# Fitting a helical minibinder to a phosphoribosyltransferase

The site on this phosphoribosyltransferase poses a mixed chemical problem. It is built mostly of loops, where aromatic rings lie among glutamates, glycines and exposed backbone. A binder has to cover the greasy patches without leaving the neighbouring polar groups short of partners.

Target sequence: MGYRSFTNRTEAGRLLAAKLFRYKDTDTVVLAIPRGGVPIGYEVAKALHLPLSIVLSKKIGHPGNKEYAIGSVSQDTVIMGNRSGVSDDYIEREIIRLREALSEKQQLYTGSVPFPEIEGRNVIIVDDGIATGNTVLVSIAMLRKKNPKKIIVATPVVPLDAVGRFTAEADEFVYLLAPGYFGAVGAFYEEFGQVEDREAIRLLRDANKSQ

Starting minibinder: SLAFLFFAAGLTPEERFELFERFLDAFEEFLDKYSEYFSPKVRKRLRRHMKWFRKQIEKKKAKGDDDFSSLFDDAQTLLAIAVQALIEYAREHQ

In silico complex, binder last:
Amino acid sequence: MGYRSFTNRTEAGRLLAAKLFRYKDTDTVVLAIPRGGVPIGYEVAKALHLPLSIVLSKKIGHPGNKEYAIGSVSQDTVIMGNRSGVSDDYIEREIIRLREALSEKQQLYTGSVPFPEIEGRNVIIVDDGIATGNTVLVSIAMLRKKNPKKIIVATPVVPLDAVGRFTAEADEFVYLLAPGYFGAVGAFYEEFGQVEDREAIRLLRDANKSQ
Amino acid sequence: SLAFLFFAAGLTPEERFELFERFLDAFEEFLDKYSEYFSPKVRKRLRRHMKWFRKQIEKKKAKGDDDFSSLFDDAQTLLAIAVQALIEYAREHQ
Repeated sequence: MGYRSFTNRTEAGRLLAAKLFRYKDTDTVVLAIPRGGVPIGYEVAKALHLPLSIVLSKKIGHPGNKEYAIGSVSQDTVIMGNRSGVSDDYIEREIIRLREALSEKQQLYTGSVPFPEIEGRNVIIVDDGIATGNTVLVSIAMLRKKNPKKIIVATPVVPLDAVGRFTAEADEFVYLLAPGYFGAVGAFYEEFGQVEDREAIRLLRDANKSQ
Repeated sequence: SLAFLFFAAGLTPEERFELFERFLDAFEEFLDKYSEYFSPKVRKRLRRHMKWFRKQIEKKKAKGDDDFSSLFDDAQTLLAIAVQALIEYAREHQ
């Protein structure tokens, strides 16, 4: 049982794309979870000649402890977890506030480029690693409502004990590493800097320029 | 985890930056003291991550950025690399 790592997100993305080669030139869209997923999605989209966009969500924090998530929200989906003792009024106000922030973020990353049509198409959700996986699970739930053909989740690294869950939740789950010990996503990368908004925007623009 | 401790203590942004800096100083001392448990490659990798982490602290302080989520991730990454290296060392010396 040896320790394995990727040099950087570029290498990991290229290796991941190789495992997804059956989707090359198909009716498929790559959706990256920003920000760390964007370099991964870029390499996948470029190698497979697929359009690249992002999928955004935000957690809804408990009013008494914002670090405690009582749900998640996207532009058109809300998923509630444990909301015991939290008023409907608070949740409604937070959804409005968070959706305004999501709209601003979407505009920032993709500008005037329309969100791709999902209905009837394959969707590959990518991230640079899955730790708890809550964002990916919310993304699956959100995208199911858009009636895709298949939802594929692809990631360079995922904890071994989470593989079963994502295999069940997605139509297909693709990964490169599934270590038994998983302390952090960054521990599987030799170089793992924070991806800045400016870099994510550049990659999204470049990936779609010649498509 | 570290995020929970900061929240529970009610620390100011300035106090949180100080704790990250102290964490890095302590981690560096730990690496020096126990260097025989880490290969030269792993030590170089950890020092690279520590250098990046210090830069992120300085950048956030300069901007008044009080979103500490990435700094918690950086701390967790250092600890995870160290723990994984110690596991490999123990396995090799069984």

All structures and binding effects described here are computed predictions, not measurements. Each round mutates the running best, initially the starting design.

## Round 1: R45A, T77M, I87V

Binder Arg45, on helix 3, forms a salt bridge with target Glu190 and hydrogen bonds to target Tyr3 and the backbone of Ala187 and Tyr189. On binder helix 4, Thr77 rests against target Gly186 and Ile87 against target Tyr181.

In this variant, the predicted association is far weaker than in the running best. No reliable pose emerges, and the three mutations cannot be judged separately.

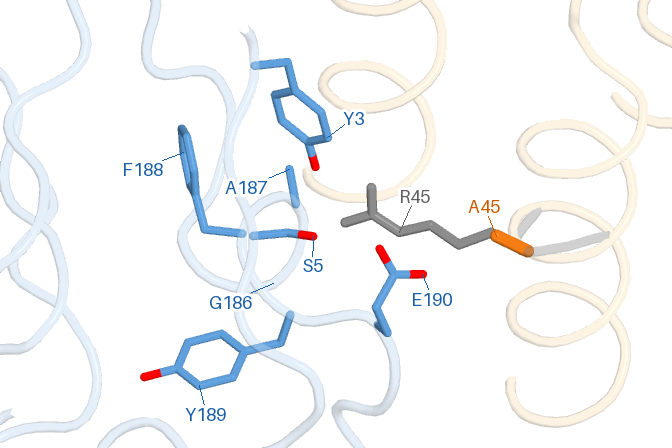
R45A overlaid on the earlier pose near target Tyr3 and Glu190, with the old side chain gray, the new one orange and target residues blue. Throughout, dashed lines are the polar contacts of just the one model drawn; the text follows the consensus of the predictions, so the two can differ.

## Round 2: A80V

Binder Ala80, on helix 4, lies against target Gly183. The A80V variant shows greatly reduced predicted binding, with no well-defined complex. Packing against glycine means approaching the backbone closely, so there is probably no room for valine's extra methyl groups.

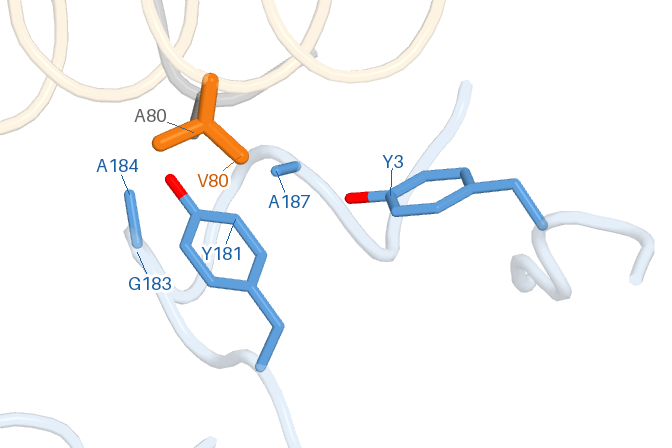
A80V beside target Tyr181, Gly183 and Ala184.

## Round 3: R45Y

Here binder Arg45 alone changes, with its polar links to target Tyr3, Ala187, Tyr189 and Glu190. R45Y yields a much looser binder in the prediction, and its placement is uncertain. A rigid, neutral ring presumably cannot reproduce that network.

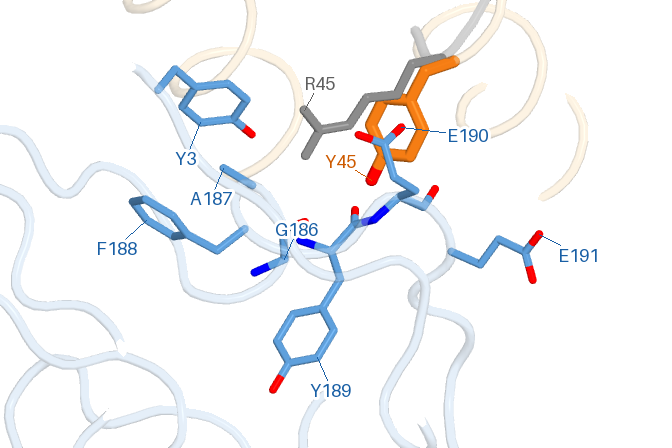
R45Y overlaid on the earlier pose near target Tyr3, Tyr189 and Glu190.

## Round 4: R45S

The same binder arginine, paired with target Glu190, now becomes serine. With R45S installed, the binder is expected to be far inferior. Again no pose is trustworthy. Serine is probably too short to reach the arginine's partners, and nothing else in this design appears to compensate.

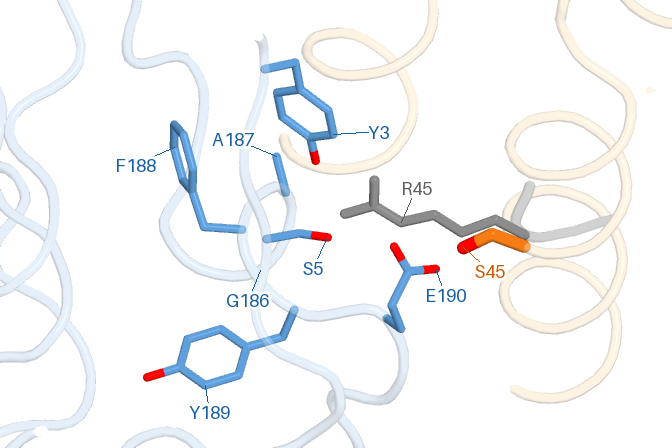
R45S overlaid on the earlier pose near target Tyr3, Ala187 and Glu190.

## Round 5: F4A, R45I, R91A

Binder Phe4, on helix 1, has no persistent target contact, and Arg91, on helix 4, only grazes target Met1. Arg45 holds its network around target Glu190.

The combination is predicted to weaken binding severely, leaving no dependable pose. Losing the arginine network is a plausible cause, though the other mutations may contribute.

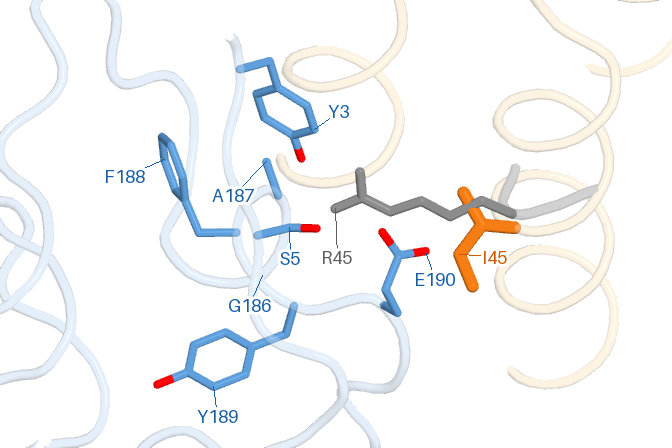
R45I overlaid on the earlier pose near target Tyr3, Tyr189 and Glu190.

## Round 6: R48E, Q84E, E88F

Binder Arg48, on helix 3, hydrogen bonds to the backbone of target Glu190. On helix 4, Gln84 lies against target Tyr3 and Tyr181, while Glu88 touches Tyr3 and bonds to its backbone.

Relative to the running best, this variant probably binds far worse, and the model cannot place it securely. One new carboxylate might repel target Glu190 and the other might be buried among rings, but neither effect is isolated.

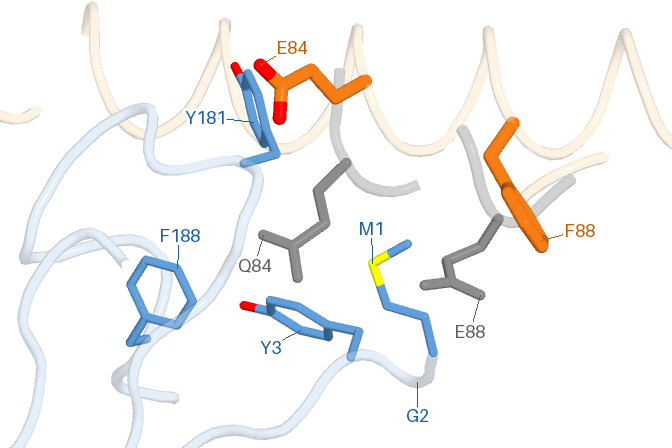
Q84E and E88F overlaid on the earlier pose near target Tyr3, Tyr181 and Phe188.

## Round 7: Q84L

Binder Gln84 sits against target Tyr3 and Tyr181. In the Q84L variant, the modelled association is stronger than in the running best.

Leucine keeps both tyrosines and also reaches target Phe188. This aromatic cluster likely prefers hydrocarbon to an amide that is costly to strip of water. The gain comes even though binder Trp52 loses contact with target Gly193 and binder Lys59 loses its salt bridge to target Glu196. Q84L is carried forward.

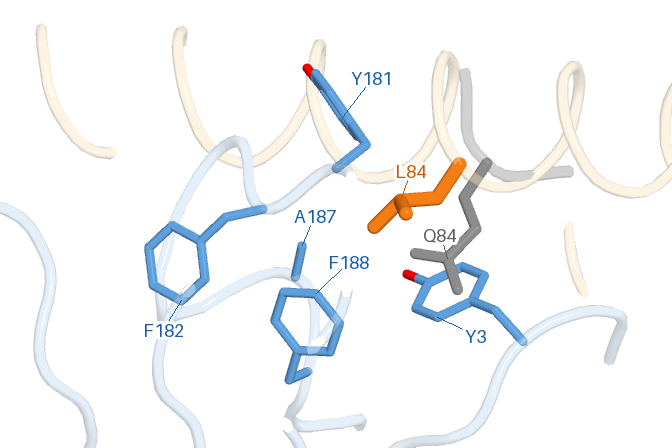
Q84L among target Tyr3, Tyr181 and Phe188.

## Round 8: K44R, R45I, D74R

Binder Lys44, on helix 3, and Asp74, on helix 4, make no lasting target contacts. Arg45 still bonds to target Tyr3, Ala187, Tyr189 and Glu190. The variant shows greatly improved predicted binding.

Ile45 simply leans on target Glu190, Arg44 has no regular partner, and Arg74 hydrogen bonds to the backbone of target Phe192. Elsewhere, binder Lys41 gains a salt bridge to Glu190, binder His49 bonds to the target's Tyr189 backbone, and binder Gln56 bonds to target Gln194.

Arg45 is therefore replaceable in this setting, perhaps because other residues take over its polar duties. Round 5 had the same isoleucine in different company, so context matters, and no single mutation earns the credit. All three are kept.

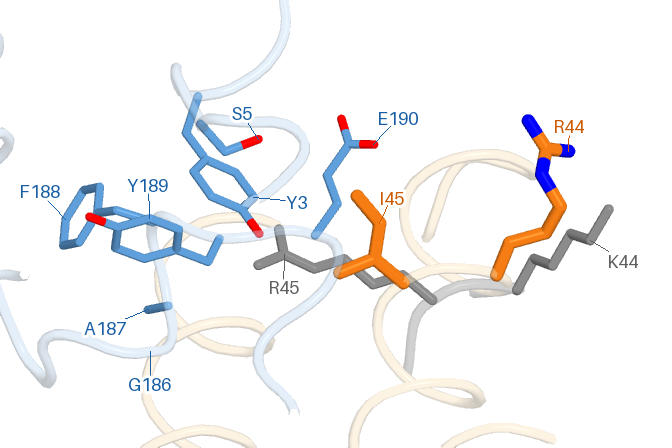
R45I and K44R shown with target Tyr3, Tyr189 and Glu190.

## Round 9: T77S

Binder Thr77 rests on target Gly186. T77S yields a looser predicted binder. Serine keeps that contact, and binder Arg91 gains a bond to the backbone of target Met1. Threonine's methyl group may provide a snugger fit.

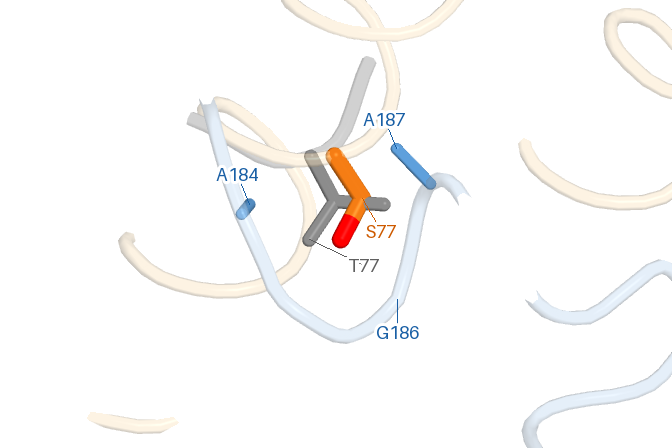
T77S beside target Gly186 and Ala187.

## Round 10: I45L, S69T, E92D

Binder Ile45 leans on target Glu190. On helix 4, Ser69 has no stable target contact and Glu92 just brushes target Met1. With these mutations installed, the binder is expected to be inferior.

Leu45 touches target Met1 and Glu190, while Thr69 and Asp92 hold no contacts. Binder Arg48 and Ala80 gain contacts, but His49 loses its bond to target Tyr189 and Ile81 slips off target Tyr3. Those losses may explain the decline, though which mutation causes them is unclear.

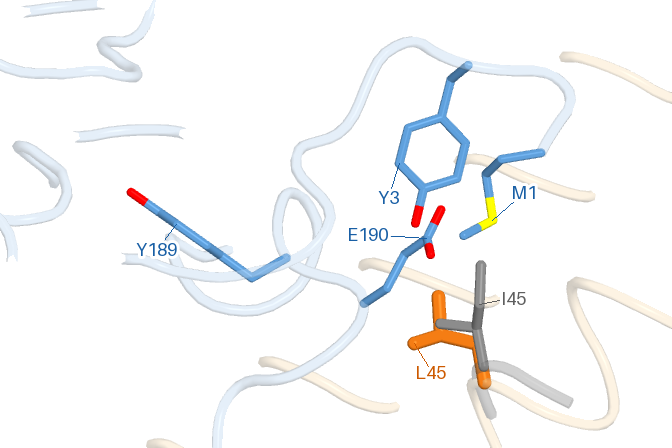
I45L near target Met1, Tyr3 and Glu190.

## Round 11: L2P, Q76K, R91Y

Binder Gln76, on helix 4, hydrogen bonds to the backbone of target Gly183. Leu2, on helix 1, and Arg91 have no consistent target partners. The set is predicted to leave binding about unchanged.

Lys76 only skims target Ala184, and Pro2 and Tyr91 remain unengaged. The glutamine's bond seems dispensable here. The running best stands.

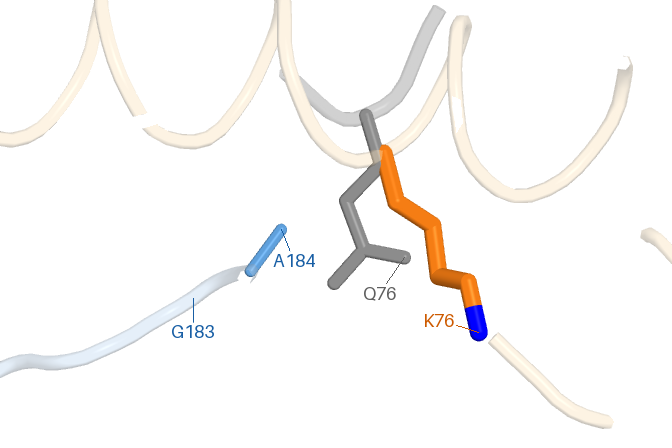
Q76K beside target Gly183 and Ala184.

## Round 12: F6W, F68D, E88F

Binder Phe6, on helix 1, and Phe68, on helix 4, have no sustained target contact. Glu88 touches target Met1 and Gly2 and bonds to the Met1 backbone. Relative to the running best, the variant probably binds about the same.

Phe88 lies on target Gly2 and Tyr3, binder Ile81 loses Tyr3, and Trp6 and Asp68 stay unengaged. New packing may offset the lost contacts, suggesting that E88F alone does not account for round 6. None is kept.

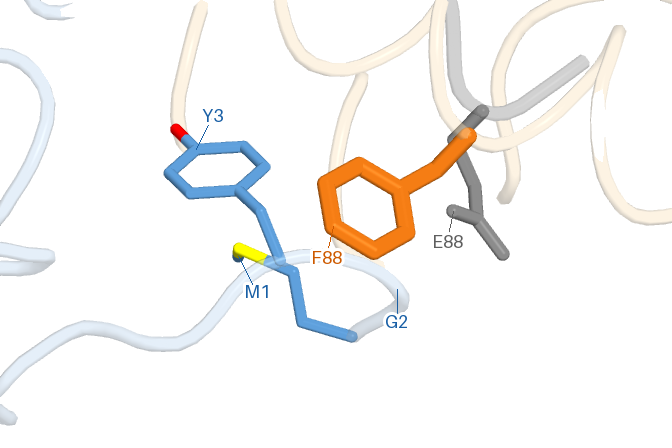
E88F beside target Met1, Gly2 and Tyr3.

## Round 13: K41R

Binder Lys41, on helix 3, forms a salt bridge with target Glu190. In the K41R variant, the predicted association is stronger than in the running best.

Arginine trades that bridge for hydrogen bonds to target Ser5 and the Tyr3 backbone, and binder Arg91 gains one to the backbone of target Met1. A guanidinium can serve several acceptors at once, which likely helps secure the target's N-terminal segment. K41R is carried forward.

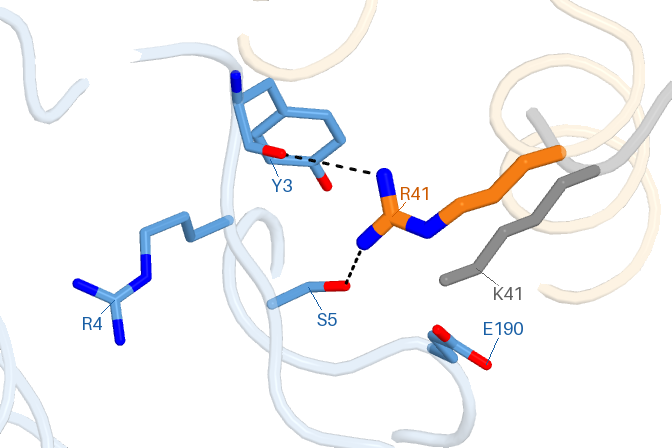
K41R with target Tyr3, Ser5 and Glu190.

## Round 14: T77S

Binder Thr77 still rests on target Gly186, now in the Arg41 background. The T77S variant shows reduced predicted binding. Serine retains the contact, while binder Gln76 loses its bond to target Gly183. That loss does not feature in round 9, so the missing methyl is the more consistent explanation.

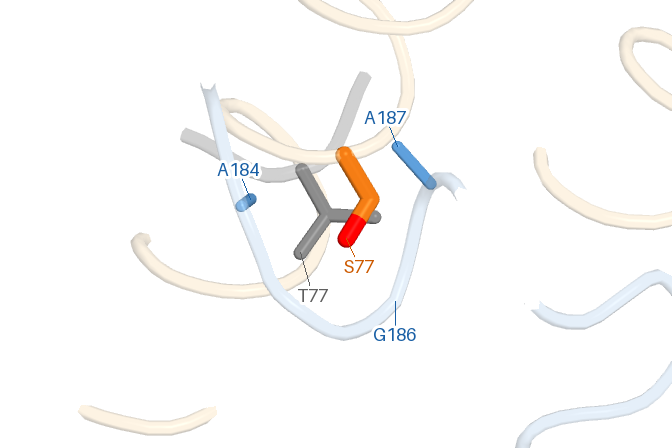
T77S near target Ala184, Gly186 and Ala187.

## Round 15: I45K

Binder Ile45 makes nonpolar contact with target Glu190. I45K yields a looser binder in the model.

Lysine forms a salt bridge with Glu190 and bonds to the backbone of target Ala187, and binder Arg16 and Arg48 gain polar contacts. However, binder Arg41, Ile81 and Arg91 all lose contacts with target Tyr3 or Met1. The weakened hold on the target's N-terminus apparently outweighs the gains.

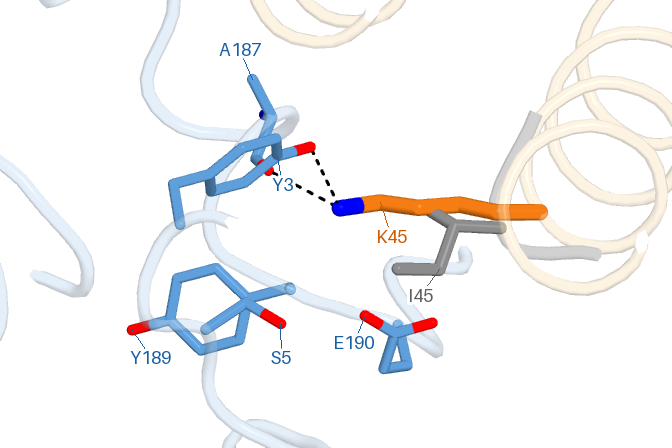
I45K among target Tyr3, Ala187 and Glu190.

## Round 16: I81L

Binder Ile81, on helix 4, touches target Tyr3 and Ala187. With I81L installed, the binder is expected to be inferior. Leucine keeps both partners, while binder Glu88 loses target Gly2. The contacts explain little here, though isoleucine's branching may fit better.

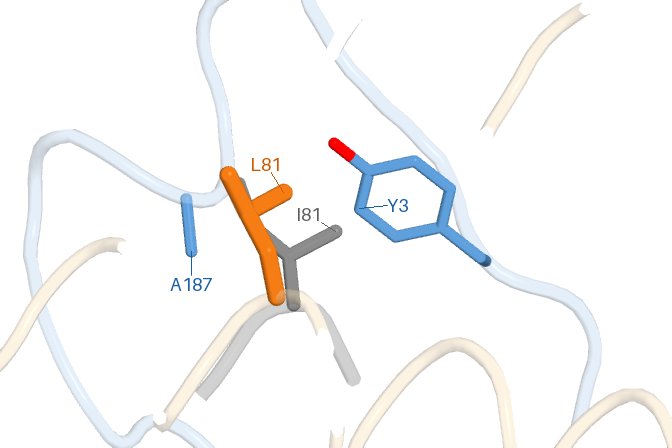
I81L beside target Tyr3 and Ala187.

## The best design

The design from round 13 is the best overall, carrying K41R, K44R, R45I, D74R and Q84L. It is predicted to bind far better than the start, with a confidently modelled interface.

Final sequence: SLAFLFFAAGLTPEERFELFERFLDAFEEFLDKYSEYFSPRVRRILRRHMKWFRKQIEKKKAKGDDDFSSLFDRAQTLLAIAVLALIEYAREHQ

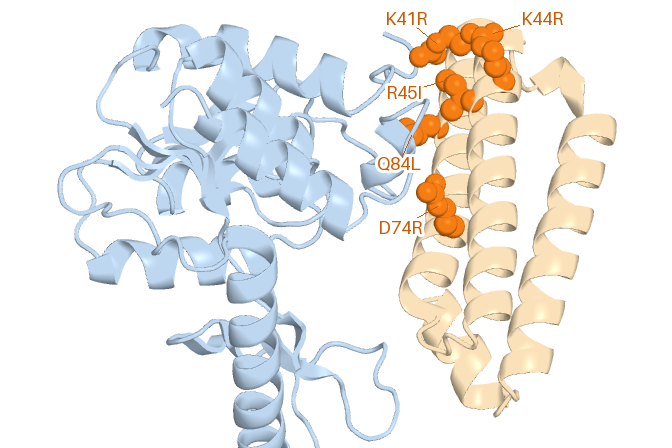
The final complex, with the target pale blue, the binder pale orange and side chains that differ from the start as orange spheres.

## What this target wants

The predictions favor a close, largely nonpolar fit along binder helix 4. Leu84 meets target Tyr3, Tyr181 and Phe188, flanked by binder Ile81, Val83 and Ile87. Small Ala80 and methyl-bearing Thr77 suit the target's Gly183 and Gly186.

Around that core, they favor polar side chains that engage the target's backbone: binder Arg41 at Tyr3, His49 at Tyr189 and Arg74 at Phe192. Binder Arg48 and Lys59 balance target Glu190 and Glu196. Position 45 does well with isoleucine in this improved setting, whereas every tested replacement of Arg45 in the starting design fares badly. Positions 76 and 88 appear more tolerant.

The predictions argue against valine at binder position 80, serine at 77 and leucine at 81, and less certainly against acids at 48 or 84. They also discourage lysine at 45, whose new salt bridge comes with a poorer grip on the target's N-terminus.